# Designing a minibinder for the molybdopterin synthase sulfur carrier subunit

The target is the molybdopterin synthase sulfur carrier subunit from Hyphomicrobiales, a small protein that supplies sulfur for molybdenum cofactor synthesis.

Target sequence: MKIKYFAWVAEIIDKREEEIKVPEHVTDVKTLINFLCTMGGSYEAAFANRKQIKFAINQKISRSDSKITNNDEVAFFPPMTGG

Starting binder, 85 residues: PSDEQIIKILNKVFADYYSAEQKKINADKGLSPEERDDAYLFIGNVGMDKAFDEAVRRGFYVSPALKKELLRLFVQIADRKKAQQ

In silico complex, binder last:
Amino acid sequence: MKIKYFAWVAEIIDKREEEIKVPEHVTDVKTLINFLCTMGGSYEAAFANRKQIKFAINQKISRSDSKITNNDEVAFFPPMTGG
Amino acid sequence: PSDEQIIKILNKVFADYYSAEQKKINADKGLSPEERDDAYLFIGNVGMDKAFDEAVRRGFYVSPALKKELLRLFVQIADRKKAQQ
């Protein structure tokens, strides 16, 4: 699974992208976020504000309960802010 | 290059990307209003990354102050393009 992070999400996690293999119980965005939070404190810090974080699956806006696999790309991005 | 030249170049990179992707979003009849707004937000974030990647490829120095100004201008470009539809 390829994961991309944008703006302040990427800053907190200190990555713009990564590729990981997720366990079988990771089947949607909610379970993906829970799994990422087990990987370290930077993920916990980023997703503490998860209500403000939007996501896309394979470059398309999708429902939070949409199924995902290790072959998918997931993007996490916040609202754009003006200066 | 000067900050003005950098702004001109990177604004064009952002604006061109945003316009092309906006056309695809607008053509997608299956999007709800909320999904459409989120899609515009997504391409805005991608466009910003593409512009800053272009600065790296060209060897531009982008100071923290210039970066803040560019982000402000990119938001204005996106807002103007959304208002025109």

The site spans a largely hydrophobic strand surface (Phe6, Lys54, Ala56, Ala75, Phe77), nearby loop residues (Ala7, Arg16, Gln59, Ile61) and the C-terminal tail, Pro78 to Gly83. The starting binder meets it mainly through helix 2, with helix 3 beside the tail.

All structures and outcomes here are computed predictions, and none has been tested experimentally. Each candidate carries substitutions in the binder and is compared with the parent, the best design up to that point.

## Candidate 1

F42T is predicted to weaken binding greatly. The binder's Phe42, on helix 2, rests against target Phe6, Ala56, Gln59, Ala75 and Phe77. With threonine, the model cannot place the binder reliably, probably because a small polar side chain leaves this hydrophobic patch unfilled.

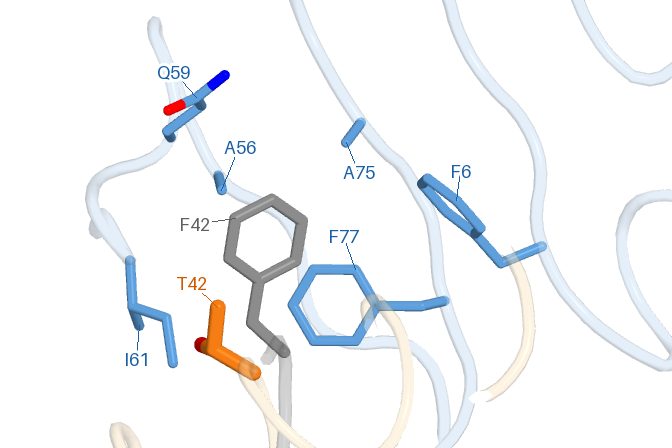
F42T (old side chain gray, new orange) near target Phe6, Ala56, Gln59, Ala75 and Phe77 (blue). In every panel, a dashed line is a polar contact in that particular model; only those that persist from model to model count as bonds in the text.

## Candidate 2

D49N leaves predicted affinity essentially unchanged. The binder's Asp49, on helix 2, touches target Phe6 and forms a salt bridge with target Arg16. Asparagine loses the charge but still contacts both, suggesting that this salt bridge is dispensable.

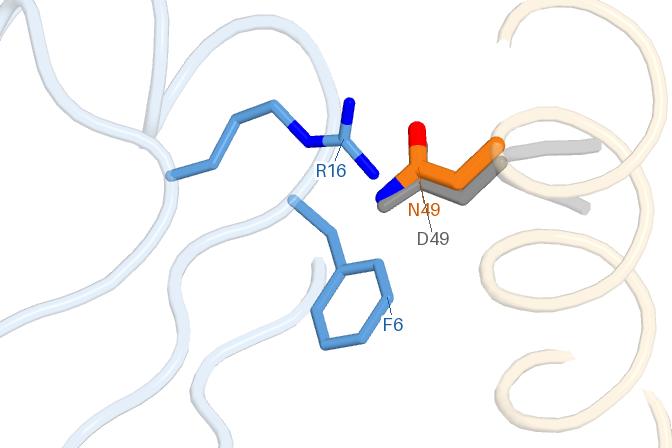
D49N beside target Phe6 and Arg16.

## Candidate 3

With E35L, A39L and L41I on helix 2, predicted affinity is lower. Both new leucines lie against target Ile61. Binder Ile41 keeps target Phe77 and Pro79 and adds Lys54, but loses Pro78 and Met80. That weaker hold on the tail may be the cost, though the substitutions are not separated.

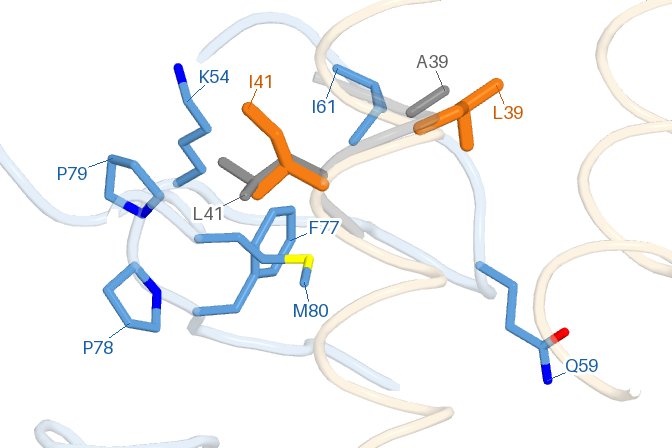
L41I and A39L with target Ile61, Phe77, Pro79 and Met80.

## Candidate 4

F14W and D38Y bring a large predicted loss, with no dependable placement of the binder. In the parent, helix 1's Phe14 grazes target Met80, while helix 2's Asp38 touches target Ile61 and pairs with target Lys54. Tyrosine cannot form that salt bridge, and either larger ring might crowd its surroundings.

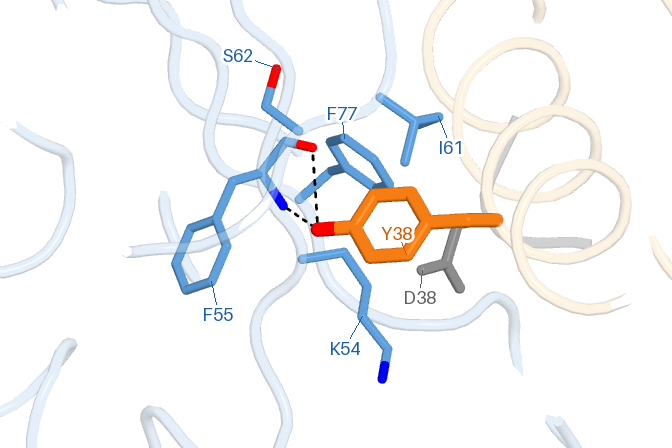
D38Y near target Lys54, Ile61 and Phe77.

## Candidate 5

A39K is predicted to bind far more weakly. Binder Ala39, on helix 2, only brushes target Ile61, yet lysine leaves the complex without a reliable arrangement. So light a contact does not explain this, although a positive charge may be unwelcome on a face that approaches target Lys54.

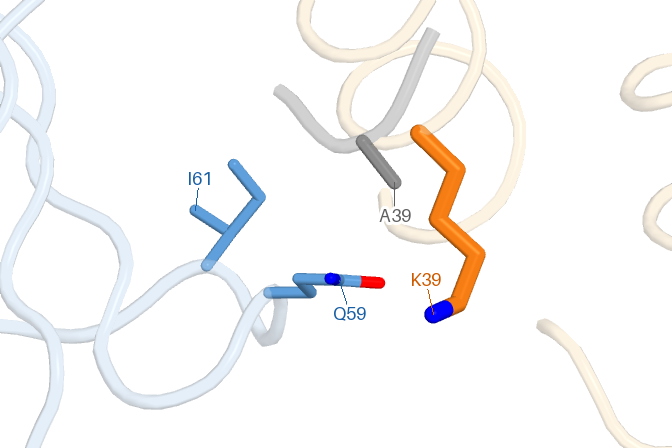
A39K beside target Gln59 and Ile61.

## Candidate 6

D38T, A39D and N45Y, all on helix 2, are predicted to weaken binding. Binder Thr38 loses the salt bridge to target Lys54, while Asp39 gains a hydrogen bond to the target's Ile61 backbone. Binder Tyr45 touches more of the target than asparagine does, but trades a hydrogen bond with the target's Pro78 backbone for one with Met80. The new contacts apparently fail to replace the old.

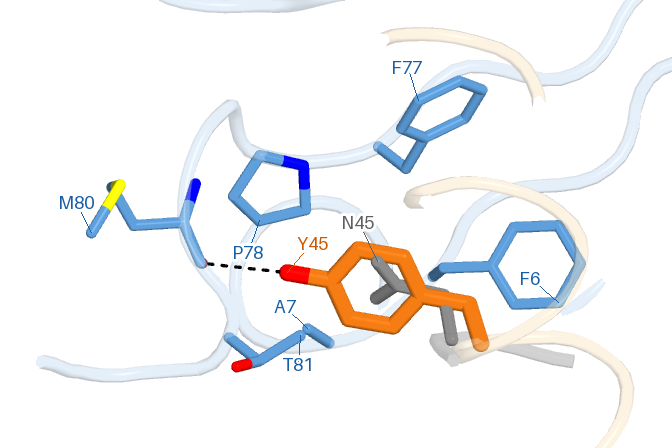
N45Y among target Phe6, Ala7, Phe77, Pro78, Met80 and Thr81.

## Candidate 7

G44A, M48E and F74Y give a predicted gain, and this candidate becomes the parent. All three sit near target Met80. On helix 2, Ala44 presses against it more than glycine does and Glu48 keeps methionine's contact, while helix 3's Tyr74 still only skims it. Binder Lys67 also pairs with target Glu11, and binder Lys68 reaches target Gly83. No single substitution can be credited.

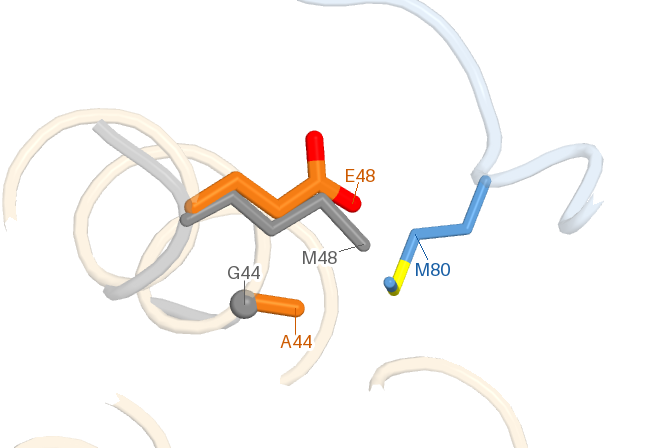
M48E and G44A around target Met80.

## Candidate 8

Predicted affinity is much lower with V46L, K68R and V75F. Helix 2's Leu46 still meets target Phe6. On helix 3, however, Arg68 loses target Gly83, and Phe75 keeps target Met80 but loses Gly82. The bulkier side chains may fit the end of the tail poorly.

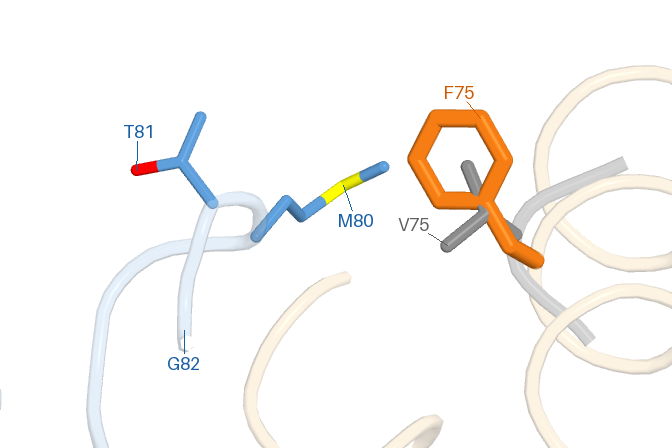
V75F beside target Met80, Thr81 and Gly82.

## Candidate 9

N45K, E48M and D53N on helix 2 cause a large predicted loss, and the binder's position becomes uncertain. In the parent, Asn45 lies against target Phe6 and Phe77 and hydrogen bonds to the Pro78 backbone, Glu48 touches target Met80, and Asp53 pairs with target Arg16. Methionine is the starting residue at 48, so suspicion falls more on lysine beside the aromatic rings or on the removed salt bridge.

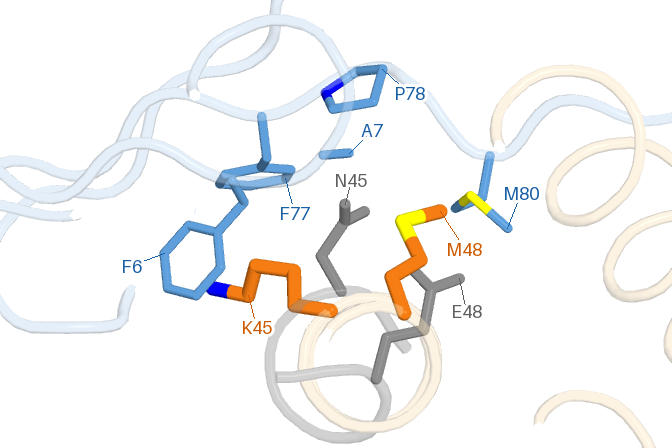
N45K and E48M near target Phe6, Phe77, Pro78 and Met80.

## Candidate 10

I25V, L41N and D49T make little difference to predicted binding, so the parent stays. Binder position 25, on helix 1, makes no lasting target contact. Binder Asn41 gains a hydrogen bond to the target's Met80 backbone, while Thr49 loses the salt bridge and nearly lets go of target Phe6 and Arg16. These effects may offset each other.

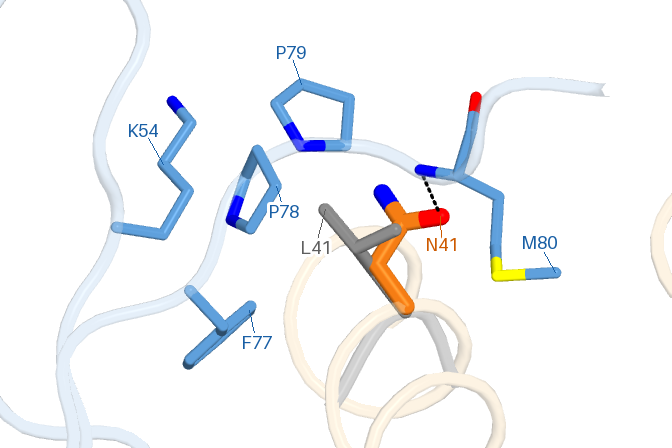
L41N beside target Phe77, Pro78, Pro79 and Met80.

## Candidate 11

With A44G and R72K, the binder is predicted to bind more tightly, and both are carried forward. The direct contacts actually lessen: restored Gly44 eases away from target Met80, and helix 3's Lys72 lacks the parent's backbone hydrogen bond to target Gly82. However, binder Phe14 now meets target Met80, and binder Leu71 meets target Gly82 and Gly83. The tail may be settling into a better fit.

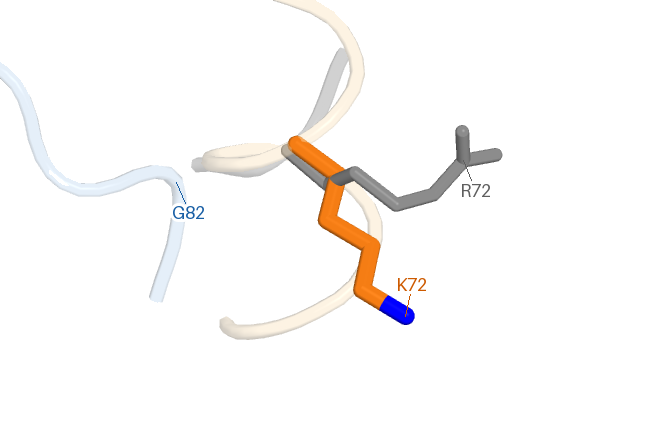
R72K beside target Gly82.

## Candidate 12

K72R and K82R on helix 3 leave predicted affinity about level. Either residue at binder position 72 only grazes target Gly82, and binder position 82 has no persistent contact. This hints that candidate 11's gain owes more to Gly44 than to Lys72.

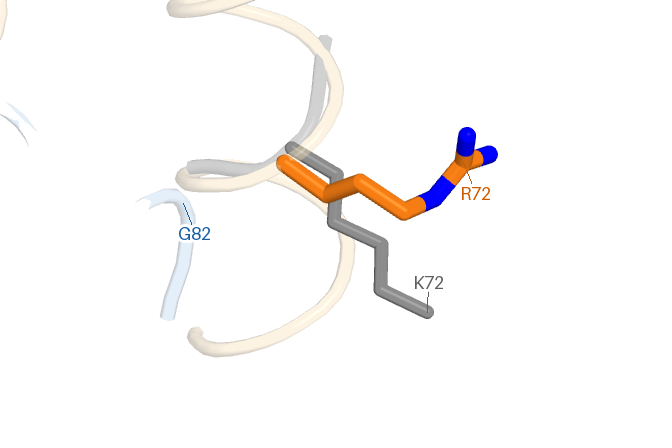
K72R beside target Gly82.

## Candidate 13

L41N alone is predicted to strengthen binding, giving a new parent. Binder Asn41 keeps leucine's contacts with target Phe77 and Pro79 and adds a hydrogen bond to the Met80 backbone. Binder Lys72 and Val75 also gain contact with target Gly82 and Thr81, respectively. An amide plausibly suits the tail's exposed backbone, a benefit that candidate 10's other substitutions or different parent may have hidden.

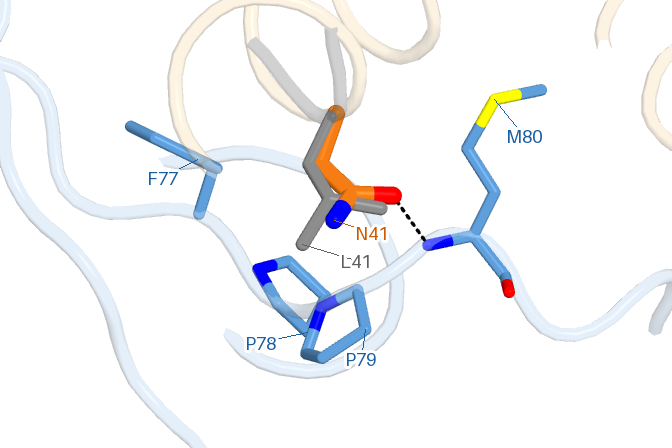
L41N with target Phe77, Pro78, Pro79 and Met80.

## Candidate 14

N41Y, F42A and D53E are predicted to weaken binding sharply, and no reliable complex emerges. They replace helix 2's amide partner for target Met80, remove the ring beside target Phe6 and Phe77, and lengthen the acid facing target Arg16. Given candidate 1, losing binder Phe42 could be enough.

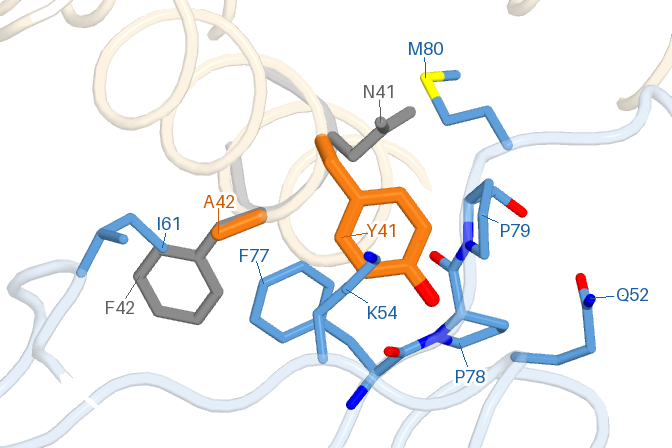
N41Y and F42A overlaid on the parent's pose, near target Lys54, Ile61, Phe77 and Met80.

## Candidate 15

N45W, V46S and D53W produce a large predicted loss, leaving the binder's placement unresolved. In the parent, these helix 2 positions supply the hydrogen bond to target Pro78, a hydrophobic contact with target Phe6 and a salt bridge to target Arg16. Two bulky tryptophans and a polar serine probably match these partners badly, but their individual effects are unknown.

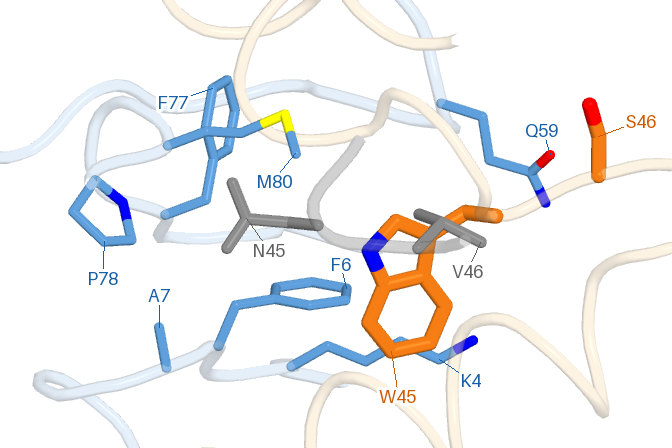
N45W and V46S overlaid on the parent's pose, near target Phe6, Ala7, Phe77 and Pro78.

## Candidate 16

Predicted binding holds roughly steady with K72A, and the parent is retained. Alanine gives up most of lysine's contact with target Gly82, so this helix 3 side chain seems to contribute little.

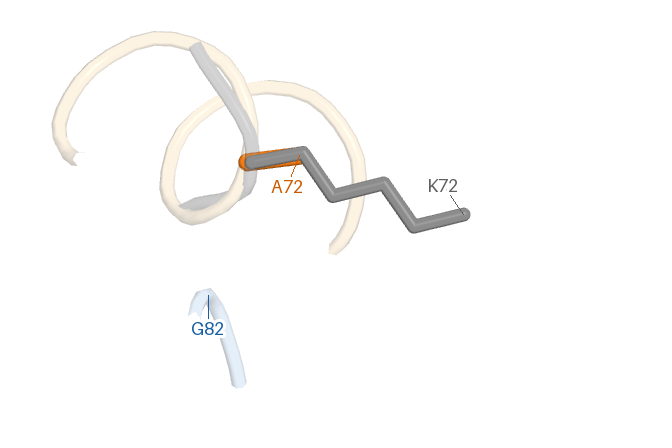
K72A beside target Gly82.

## Candidate 17

F42S makes predicted affinity much lower. Binder Ser42 reaches only target Phe77, abandoning Phe6, Ala56, Gln59 and Ala75. Binder Glu35 also loses target Ile61, and binder Asn41 loses Phe77. As with threonine, a small hydroxyl side chain appears unable to anchor helix 2.

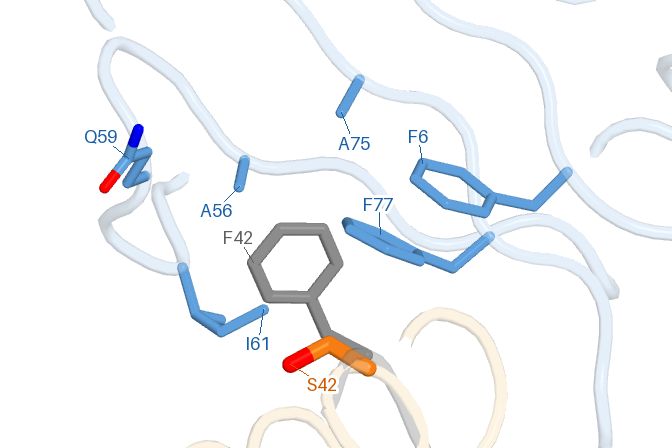
F42S among target Phe6, Ala56, Gln59, Ala75 and Phe77.

## Candidate 18

Y74H results in a predicted loss. Both rings only skim target Met80, so direct contact explains little. Nearby binder Ala78 does lose its contact with that methionine, suggesting that the larger tyrosine helps position helix 3.

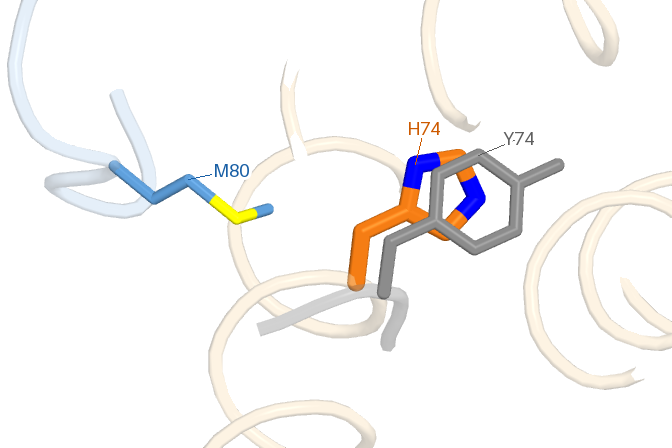
Y74H near target Met80.

## Candidate 19

The E48D variant is predicted to bind much more weakly. Binder Glu48 by now only brushes target Met80, and aspartate loses even that. The binder shifts, separating its Glu35 from target Ile61 and its Leu71 from target Gly82 and Gly83. Aspartate's shorter reach and lower helix propensity may disturb helix 2, since the lost direct contact seems too small a cause.

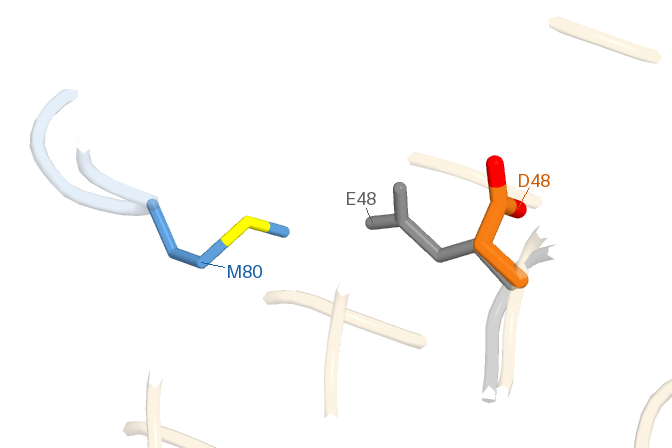
E48D near target Met80.

## The final design and what the target favors

Candidate 13 is the best design, carrying L41N, M48E, R72K and F74Y. Its interface is confidently modelled, and it is predicted to bind much more tightly than the starting binder.

Final sequence: PSDEQIIKILNKVFADYYSAEQKKINADKGLSPEERDDAYNFIGNVGEDKAFDEAVRRGFYVSPALKKELLKLYVQIADRKKAQQ

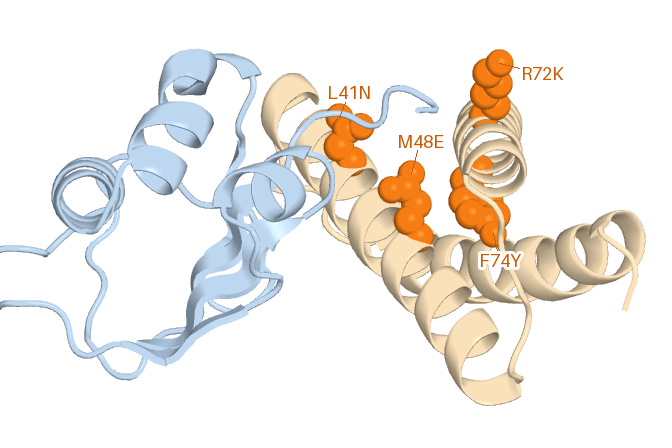
The final complex, with the target pale blue, the binder pale orange and side chains that differ from the start as orange spheres.

The predictions favor a large hydrophobic anchor, binder Phe42, against target Phe6 and Phe77. Flanking it, binder Asn41 and Asn45 offer amides to the tail's backbone at target Met80 and Pro78. Binder Asp38 and Asp53 complement target Lys54 and Arg16, though neither they nor Asn45 are tested alone.

The target's tail is cradled by binder Phe14, Leu71, Val75 and Ala78. Nearby, the predictions prefer binder Glu48 to aspartate, Tyr74 to histidine and, tentatively, Gly44 to alanine. Binder position 49 tolerates asparagine, and position 72 tolerates alanine.

They disfavor small side chains at binder position 42 and lysine at 39. Added bulk at binder positions 38, 45 or 75 also accompanies predicted losses, although only in combination with other substitutions.